# Shaping a minibinder against a bacterial nucleotidyl transferase domain

The target is a bacterial protein containing a polymerase nucleotidyl transferase domain. Its site spans helices rich in arginine, neighbouring strands that carry both acidic and basic side chains, and a few loops. The binder is a helical miniprotein of 74 residues.

Target sequence: MITTEKDTGLMKIPQGLTKAQFDDVATLLRSEAGHIGDDILVHGSRAKGNASAKSDIDFAIRVPHEKFDAMIKSRFGSPNPDSAKFRTMQHAVSTGKIQAGEAGLRAVRRELQKRLGMKADLSVIRTGGHFDQGPYIPIP

Starting binder: QEEELEEILERFFAIAERAILTDDDEEFLYDFNRLIKRFAELIDKYDAEDYDAEEIAEMFLDMIRYYRRKRRRR

Computed backbone of the complex, before any changes:
Amino acid sequence: MITTEKDTGLMKIPQGLTKAQFDDVATLLRSEAGHIGDDILVHGSRAKGNASAKSDIDFAIRVPHEKFDAMIKSRFGSPNPDSAKFRTMQHAVSTGKIQAGEAGLRAVRRELQKRLGMKADLSVIRTGGHFDQGPYIPIP
Amino acid sequence: QEEELEEILERFFAIAERAILTDDDEEFLYDFNRLIKRFAELIDKYDAEDYDAEEIAEMFLDMIRYYRRKRRRR
Repeated sequence: MITTEKDTGLMKIPQGLTKAQFDDVATLLRSEAGHIGDDILVHGSRAKGNASAKSDIDFAIRVPHEKFDAMIKSRFGSPNPDSAKFRTMQHAVSTGKIQAGEAGLRAVRRELQKRLGMKADLSVIRTGGHFDQGPYIPIP
Repeated sequence: QEEELEEILERFFAIAERAILTDDDEEFLYDFNRLIKRFAELIDKYDAEDYDAEEIAEMFLDMIRYYRRKRRRR
């Protein structure tokens, strides 16, 4: 019998959250952002375990390069090269991160903050991009 | 309304570019915080639901950190 993660480990809880809080926001994220991808994770200080009480919590939906590029095209379209929208798009492409508002997830990010009582970041990140750095805690 | 929000965003980009080059946060933070406040006021004034001042501030802070790190690698 091959030993699996499910046989030997407990799911990690991001620092400063209860299991009930984490399960609740995981359900919200699967329901509201699952159409973007199923690789949803916590990163940053609360995943590393070095957060302070004032630290935000960082959620991301990690998607493959092809999906990320498709989202850039669908969310930003063909903005005027002289516009701030174009510069924002270039930044997202360069770093591999689309913020909640640009991904259509602003309401979800705000609801995460409400439910958790702390500042929350939510983004779509490209696999292998600048923001794809561990450690991670996958949501259930 | 769109033109005013665009001008504020261009000022954010200009301040961020200077912060990337100078690596000096004190001068940057004063101007940056003023612009965040003004941006939030315009969002409220125009009910500009396409924007969120907190997200924009985080985007520019991410950009500054990213390009400072990239510049140092050279």

All structures here are computed, and every effect on binding is a prediction drawn from them, not a measurement. Each trial edits the current lead, initially the starting binder, and is compared with it.

## Trial 1: E6G

With E6G, affinity for the target is predicted to stay about the same. Binder E6, in helix 1, rests against target S83 and A84 and hydrogen-bonds to the A84 backbone. Glycine only grazes A84, which suggests that the glutamate's contacts are worth little on balance. The lead is unchanged.

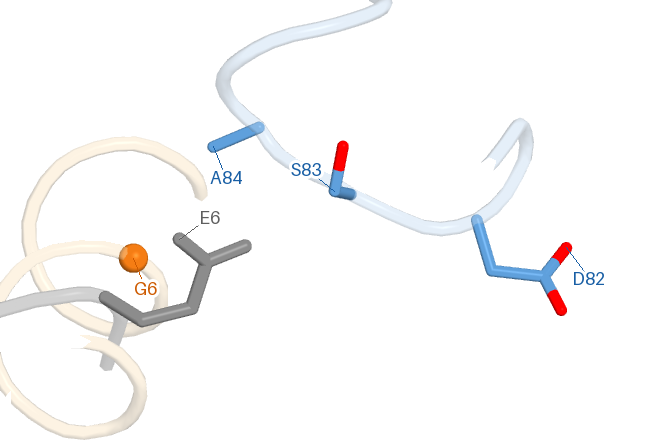
E6G near target D82, S83 and A84, with the old side chain gray, the new one orange and target residues blue. Here and below, any dashes link polar atoms that lie close in one sampled model; only those that persist from model to model count as bonds in the text.

## Trial 2: Y51L

With Y51L, the binder's predicted hold on the target loosens. Binder Y51, in the loop before helix 3, only brushes target R106, yet the leucine variant has no reliable bound pose. So light a contact does not explain the loss; the ring may help shape the loop. Tyrosine stays.

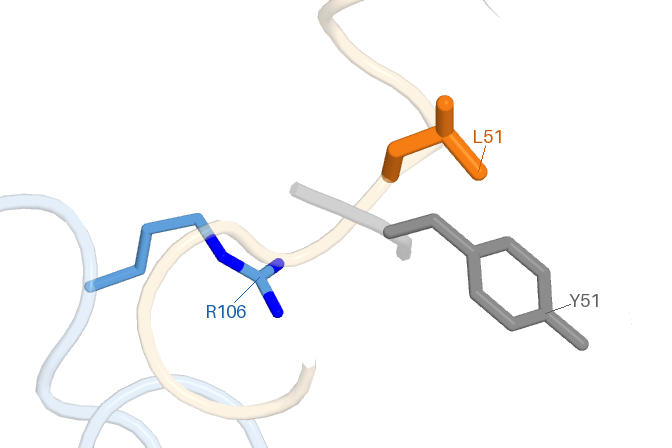
Y51L beside target R106, with the variant laid onto the earlier pose.

## Trial 3: D62E

The D62E mutant is expected to bind far more avidly than the current lead. In helix 3, either acid forms a salt bridge with target K97, though glutamate gives up packing against F131. Elsewhere, binder E17 and D50 gain bridges to target R87 and R75, and binder E6 bonds to the K85 backbone, while binder E55 loses its bridge to R106. The extra methylene may let the binder settle more favorably while still reaching K97. D62E is carried forward.

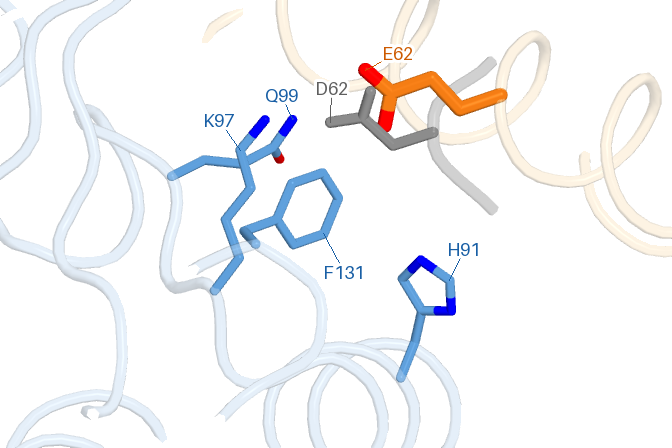
D62E among target H91, K97, Q99 and F131.

## Trial 4: I56T

Here is what I56T does: it sharply lowers predicted affinity. Binder I56, in helix 3, lightly touches target Q99 and E102, whereas the smaller, polar threonine makes no lasting contact. Binder E6 loses S83 and the K85 backbone, and binder D50 loses R75, although binder E54 finds K119 and the E49 backbone finds R106. These scattered changes suggest a shift in how this lead sits. The edit is dropped.

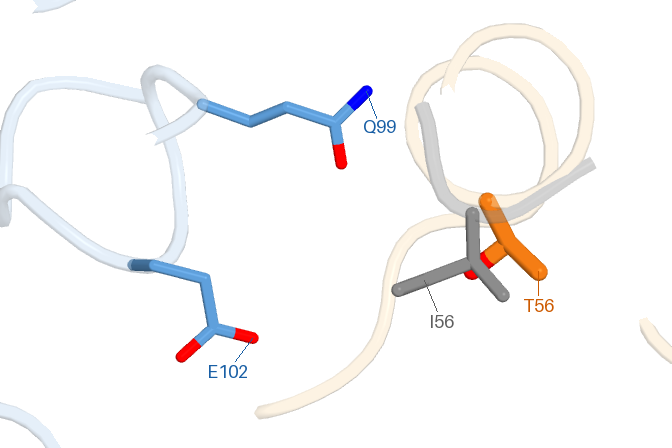
I56T near target Q99 and E102.

## Trial 5: L9M, F13H, D47L, A48S

Where L9M, F13H, D47L and A48S are made together, computed affinity falls steeply, and no dependable pose remains. In helix 1, binder L9 lies against target A84, and F13 against A84, R87 and T88; loop residues D47 and A48 skim target R106. A more polar histidine could weaken the helix 1 patch, but no single edit can be blamed. None is kept.

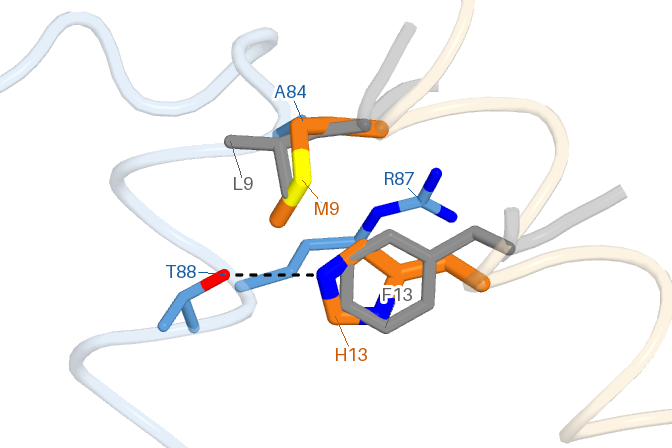
F13H and L9M beside target A84, R87 and T88.

## Trial 6: E55F

With E55F, affinity is predicted to decrease greatly. Binder E55, in helix 3, pairs with target R109, hydrogen-bonds to the G101 backbone and packs against Q99 and A100, while its own backbone bonds to Q99. Phenylalanine supplies neither the charge nor the side-chain hydrogen bond, which probably explains why the variant finds no convincing pose. Glutamate stays.

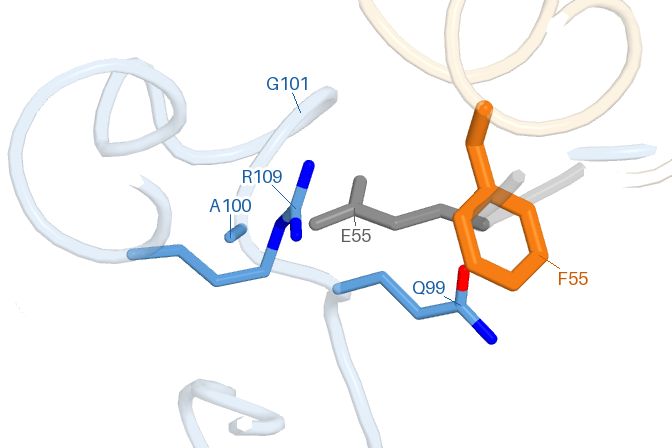
E55F among target Q99, A100, G101 and R109.

## Trial 7: E6Q, D50E, I56H

With E6Q, D50E and I56H, the modelled hold loosens drastically, leaving the pose uncertain. Glutamine removes the charge that binder E6 presents to the target's A84 and K85 backbone. Glutamate lengthens binder D50, which bridges to target R75 and shares a backbone hydrogen bond with E102. Histidine puts a ring near target Q99 and E102. Their effects cannot be separated, and the lead stands.

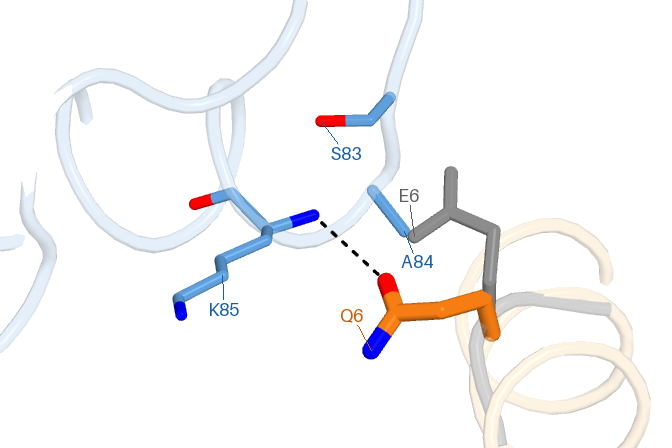
E6Q beside target S83, A84 and K85.

## Trial 8: E6D

The E6D mutant is expected to bind more avidly than the current lead. Binder D6 keeps the packing on target S83 and A84 and the hydrogen bonds to the A84 and K85 backbone, and binder E2 gains a salt bridge to K85. Those target residues begin a helix, where exposed backbone NH groups welcome a carboxylate. Aspartate may make these bonds at a lower cost in flexibility than glutamate. E6D joins the lead.

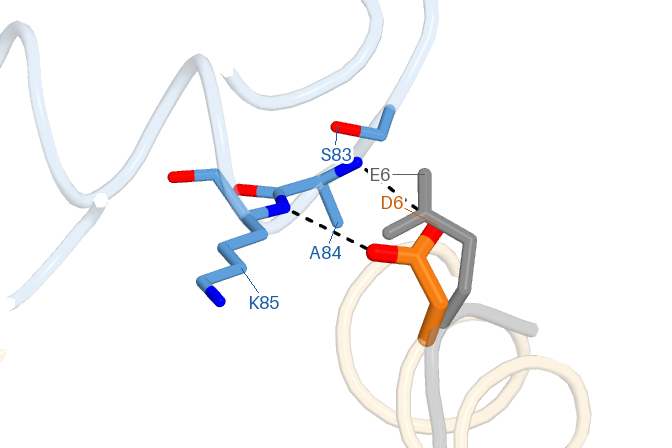
E6D beside target S83, A84 and K85.

## Trial 9: E58K

Here is what E58K does: it lowers predicted affinity by a wide margin. Binder E58, in helix 3, bridges to target K119 but lies near the like charges of target D56 and D121. Lysine pairs with target D56 and D58 and leans on D121, an apparently good match. However, binder D6 loses its packing on S83 and A84, and binder E2 loses K85. New hydrogen bonds from binder E10 to A84 and from the loop backbone to R106 seem not to compensate. The edit is dropped.

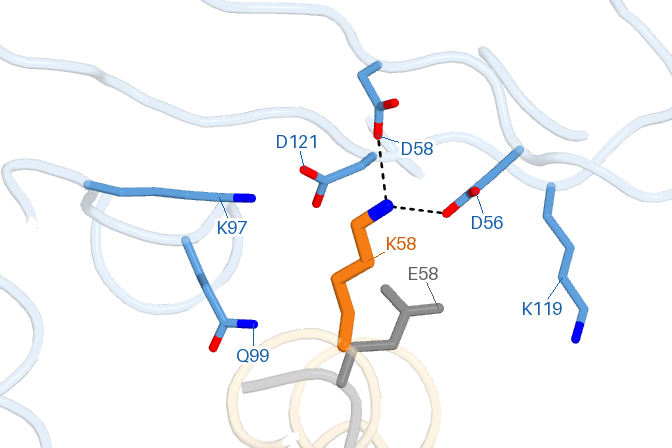
E58K among target D56, D58, K97, Q99, K119 and D121.

## Trial 10: D6Q, F13W, M59H

Where D6Q, F13W and M59H are combined, computed affinity drops heavily and the pose becomes unreliable. Binder position 6 loses its carboxylate, and position 13 brings a larger ring to target A84, R87 and T88. In helix 3, a rigid, polar histidine replaces the methionine lying along target T88, H91 and Q99. Any of these could spoil the fit, and none is kept.

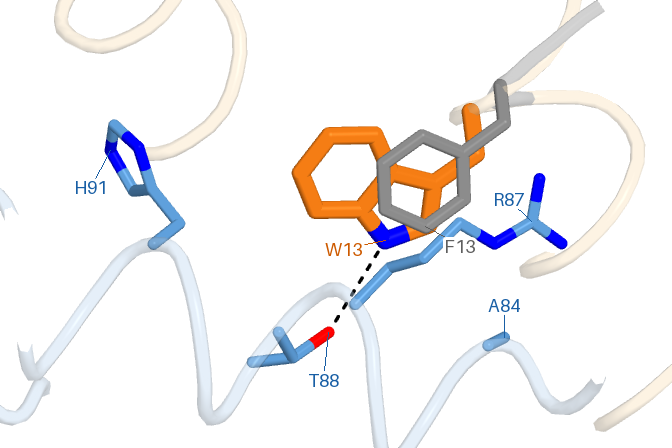
F13W beside target A84, R87, T88 and H91.

## Trial 11: E10D, E49K, M59H, Y67L

With E10D, E49K, M59H and Y67L, affinity is predicted to decrease greatly, with no trustworthy pose. Binder E10 and E49 touch the target only lightly, and Y67 has no steady contact. Disturbed packing at binder M59 is one plausible cause, and a new lysine near target R106 is another. The lead stands.

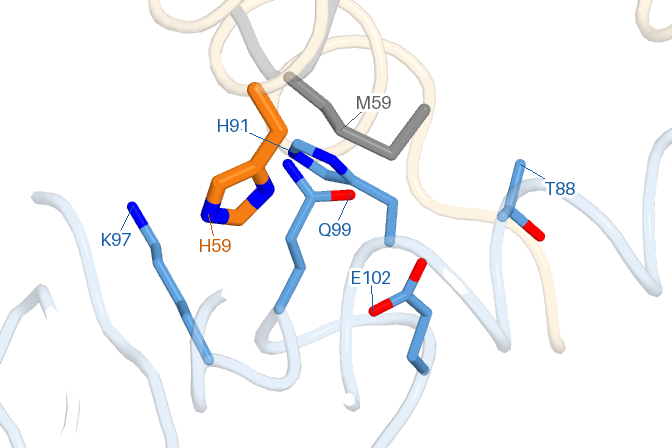
M59H near target T88, H91, K97, Q99 and E102, with the variant laid onto the earlier pose.

## Trial 12: E10R, E49K, E54R, E55R

With E10R, E49K, E54R and E55R, the predicted hold loosens severely, and no clear pose emerges. Each edit turns an acid into a base. Binder E49 lies near target R106, E54 lies near R109, and E55 bridges to R109, so repulsion from these arginines is a likely cause. The acids stay.

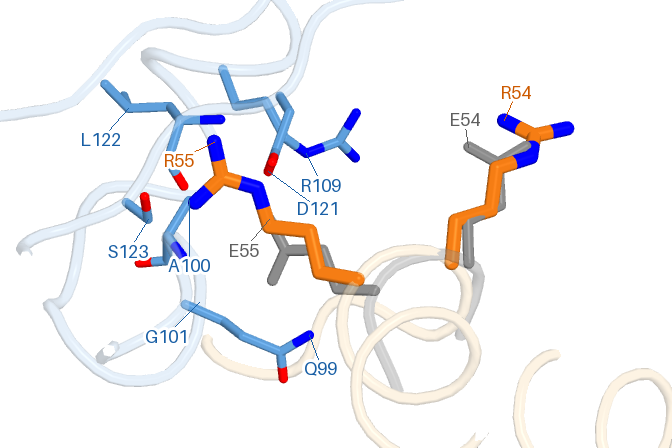
E55R and E54R near target Q99, A100, G101, R109 and D121, with the variant laid onto the earlier pose.

## Trial 13: F12M

The F12M mutant is expected to bind about as well as the current lead. Neither side chain at this helix 1 position keeps contact with the target, so exchanging one hydrophobic residue for another leaves the interface much as it was. F12 is retained.

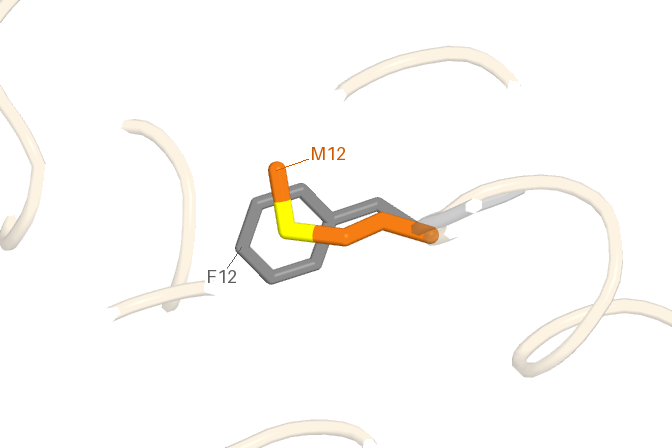
F12M, with no target residue near enough to show.

## Trial 14: L5I, I56T, M63R

Here is what L5I, I56T and M63R do together: they raise predicted affinity. Binder position 5 stays off the target, and position 56 still grazes Q99. In helix 3, R63 keeps methionine's packing against target H91 and adds a hydrogen bond to it, though it approaches the like charge of R87. Binder L9, F13 and E17 lose contacts with target A84, T88 and R87, respectively.

The new hydrogen bond may help, but the gain belongs to the set. I56T, costly alone in trial 4, is tolerated here. All three edits enter the lead.

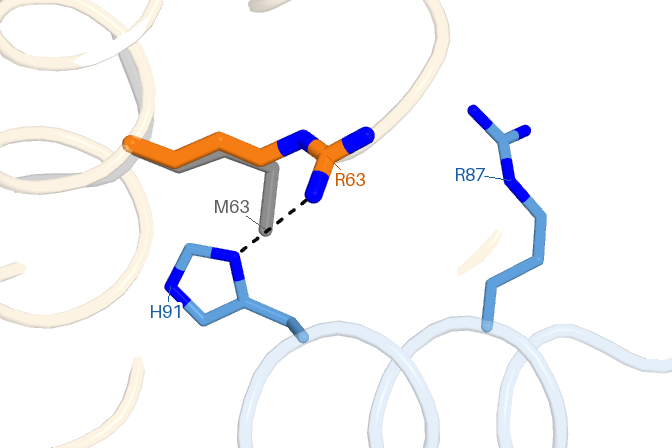
M63R beside target R87 and H91.

## Trial 15: E49A, D52E, E62D, R63A

Where E49A, D52E, E62D and R63A are made, computed affinity falls steeply, with no credible pose. Binder E49 only skims target R106, but D52, in the same loop, packs against it and bridges to R109 and R110, so extra length could misplace that charge. E62D reverses the edit of trial 3, and alanine at 63 is too short to keep arginine's contacts with target H91. The causes are entangled, and the set is dropped.

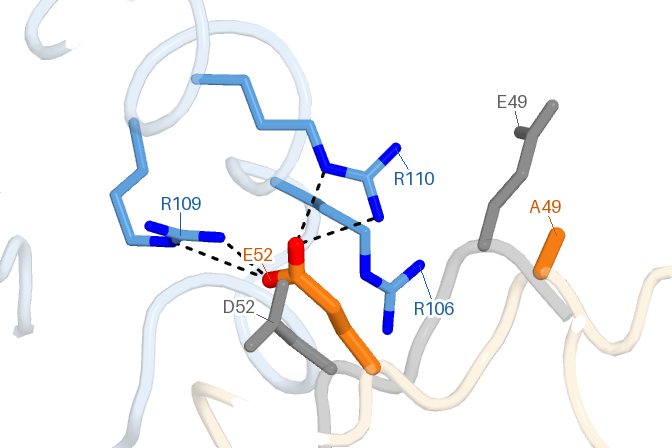
D52E and E49A near target R106, R109 and R110.

## Trial 16: E10G, K37A, K70L

With E10G, K37A and K70L, affinity is predicted to stay roughly level. Binder position 10 goes from packing on target A84 to grazing it, and binder D47 loses a bridge to R106. Positions 37, in helix 2, and 70, in helix 3, remain off the target. The lost contacts appear dispensable, but the lead is unchanged.

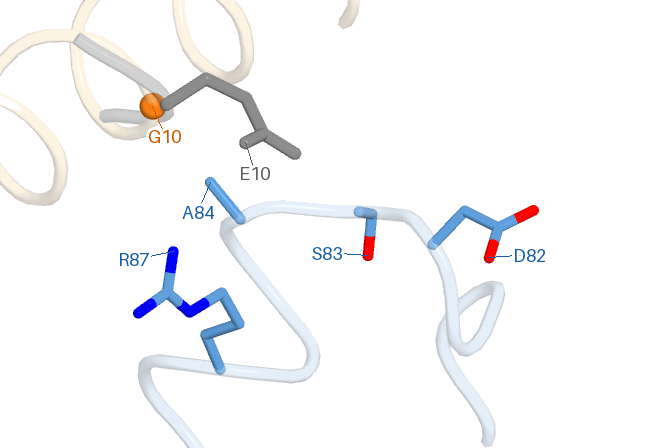
E10G near target D82, S83, A84 and R87.

## Trial 17: R63N

With R63N, the modelled hold loosens. Asparagine still packs against target H91 and hydrogen-bonds to it, and it removes the like charge near R87. Binder L9 and E17 even regain target A84 and R87. The contacts do not explain the decline, though they suggest that a hydrogen bond to H91 is not all that arginine offers. R63 stays.

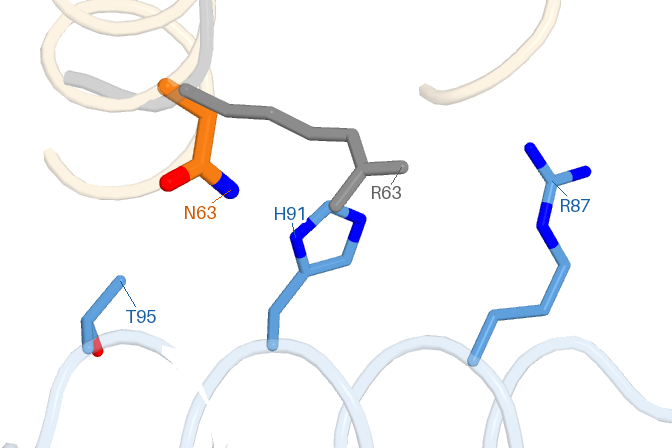
R63N among target R87, H91 and T95.

## Trial 18: E10G, E17D, E58K, R74Q

The mutant carrying E10G, E17D, E58K and R74Q is expected to bind more avidly than the current lead. In helix 1, G10 only grazes target A84, while D17 bridges to R87, where E17 had no steady contact. Binder K58 pairs with target D56, D58 and D121 despite nearby K97, and terminal Q74 stays off the target. Binder F13 regains T88, and binder Y66 packs on T95 and bonds to the S94 backbone.

Unlike in trial 9, binder E58 has no steady bridge to give up, and D6 keeps its packing. This may be why lysine is now accommodated, although its own contribution is not isolated. All four edits are carried forward.

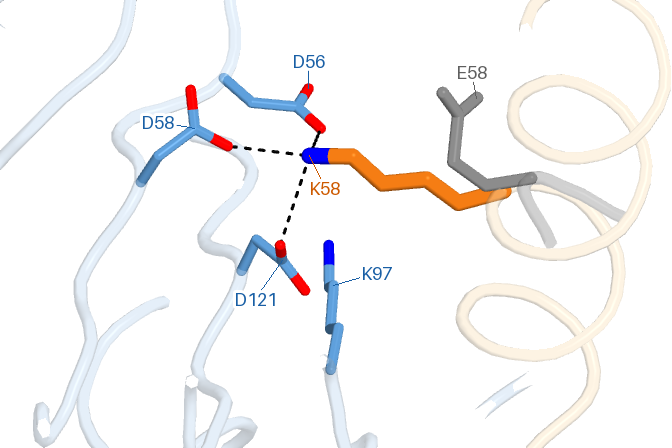
E58K among target D56, D58, K97 and D121.

## Trial 19: E7A, I8V, L9Q

Here is what E7A, I8V and L9Q do: they sharply lower predicted affinity. In helix 1, binder positions 7 and 8 have no steady target contact before or after. Polar Q9 loses leucine's light touch on target A84 and T88, and binder Y66 loses its bond to S94. These small changes hardly explain so large a loss; weaker packing within the binder may contribute. The set is dropped.

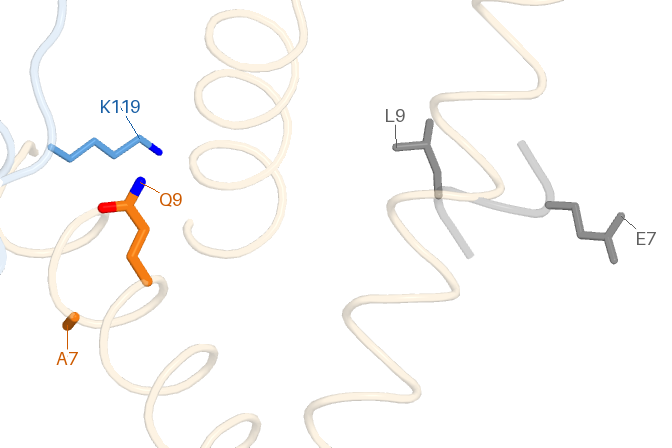
L9Q and E7A with target K119, showing the old binder laid onto the new pose.

## What this target wants from a binder

The best design is the lead from trial 18, carrying L5I, E6D, E10G, E17D, I56T, E58K, D62E, M63R and R74Q. It is predicted to bind far better than the start, with a confidently modelled interface.

Final binder: QEEEIDEILGRFFAIADRAILTDDDEEFLYDFNRLIKRFAELIDKYDAEDYDAEETAKMFLERIRYYRRKRRRQ

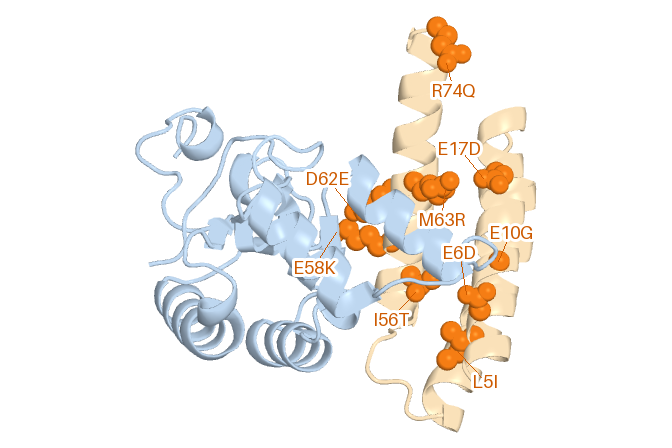
The final complex, with the target pale blue, the binder pale orange and the side chains that differ from the start as orange spheres.

The predictions favor acids of the appropriate length facing the target's basic groups and exposed backbone. Single edits support aspartate at binder position 6, against the backbone of target A84 and K85; glutamate at 55, against R109 and G101; and glutamate at 62, against K97. In the final model, binder D17 also pairs with target R87, D50 with R75, D52 with R109 and R110, and E54 with R109.

Packing comes from binder F13 on target A84, R87 and T88, from M59 on H91, and from Y66 on T95 and H130. Arginine at binder position 63 is preferred to asparagine beside H91. Lysine at 58 complements the target's acidic cluster, but like I56T it appears in an improved design only alongside other edits.

The predictions argue against a hydrophobic ring at binder position 55 and against bases facing target R106 and R109. They also counsel care with lightly touching residues such as binder Y51 and L9, and with judging any edit by its own contacts, since a new salt bridge can come with losses across the interface.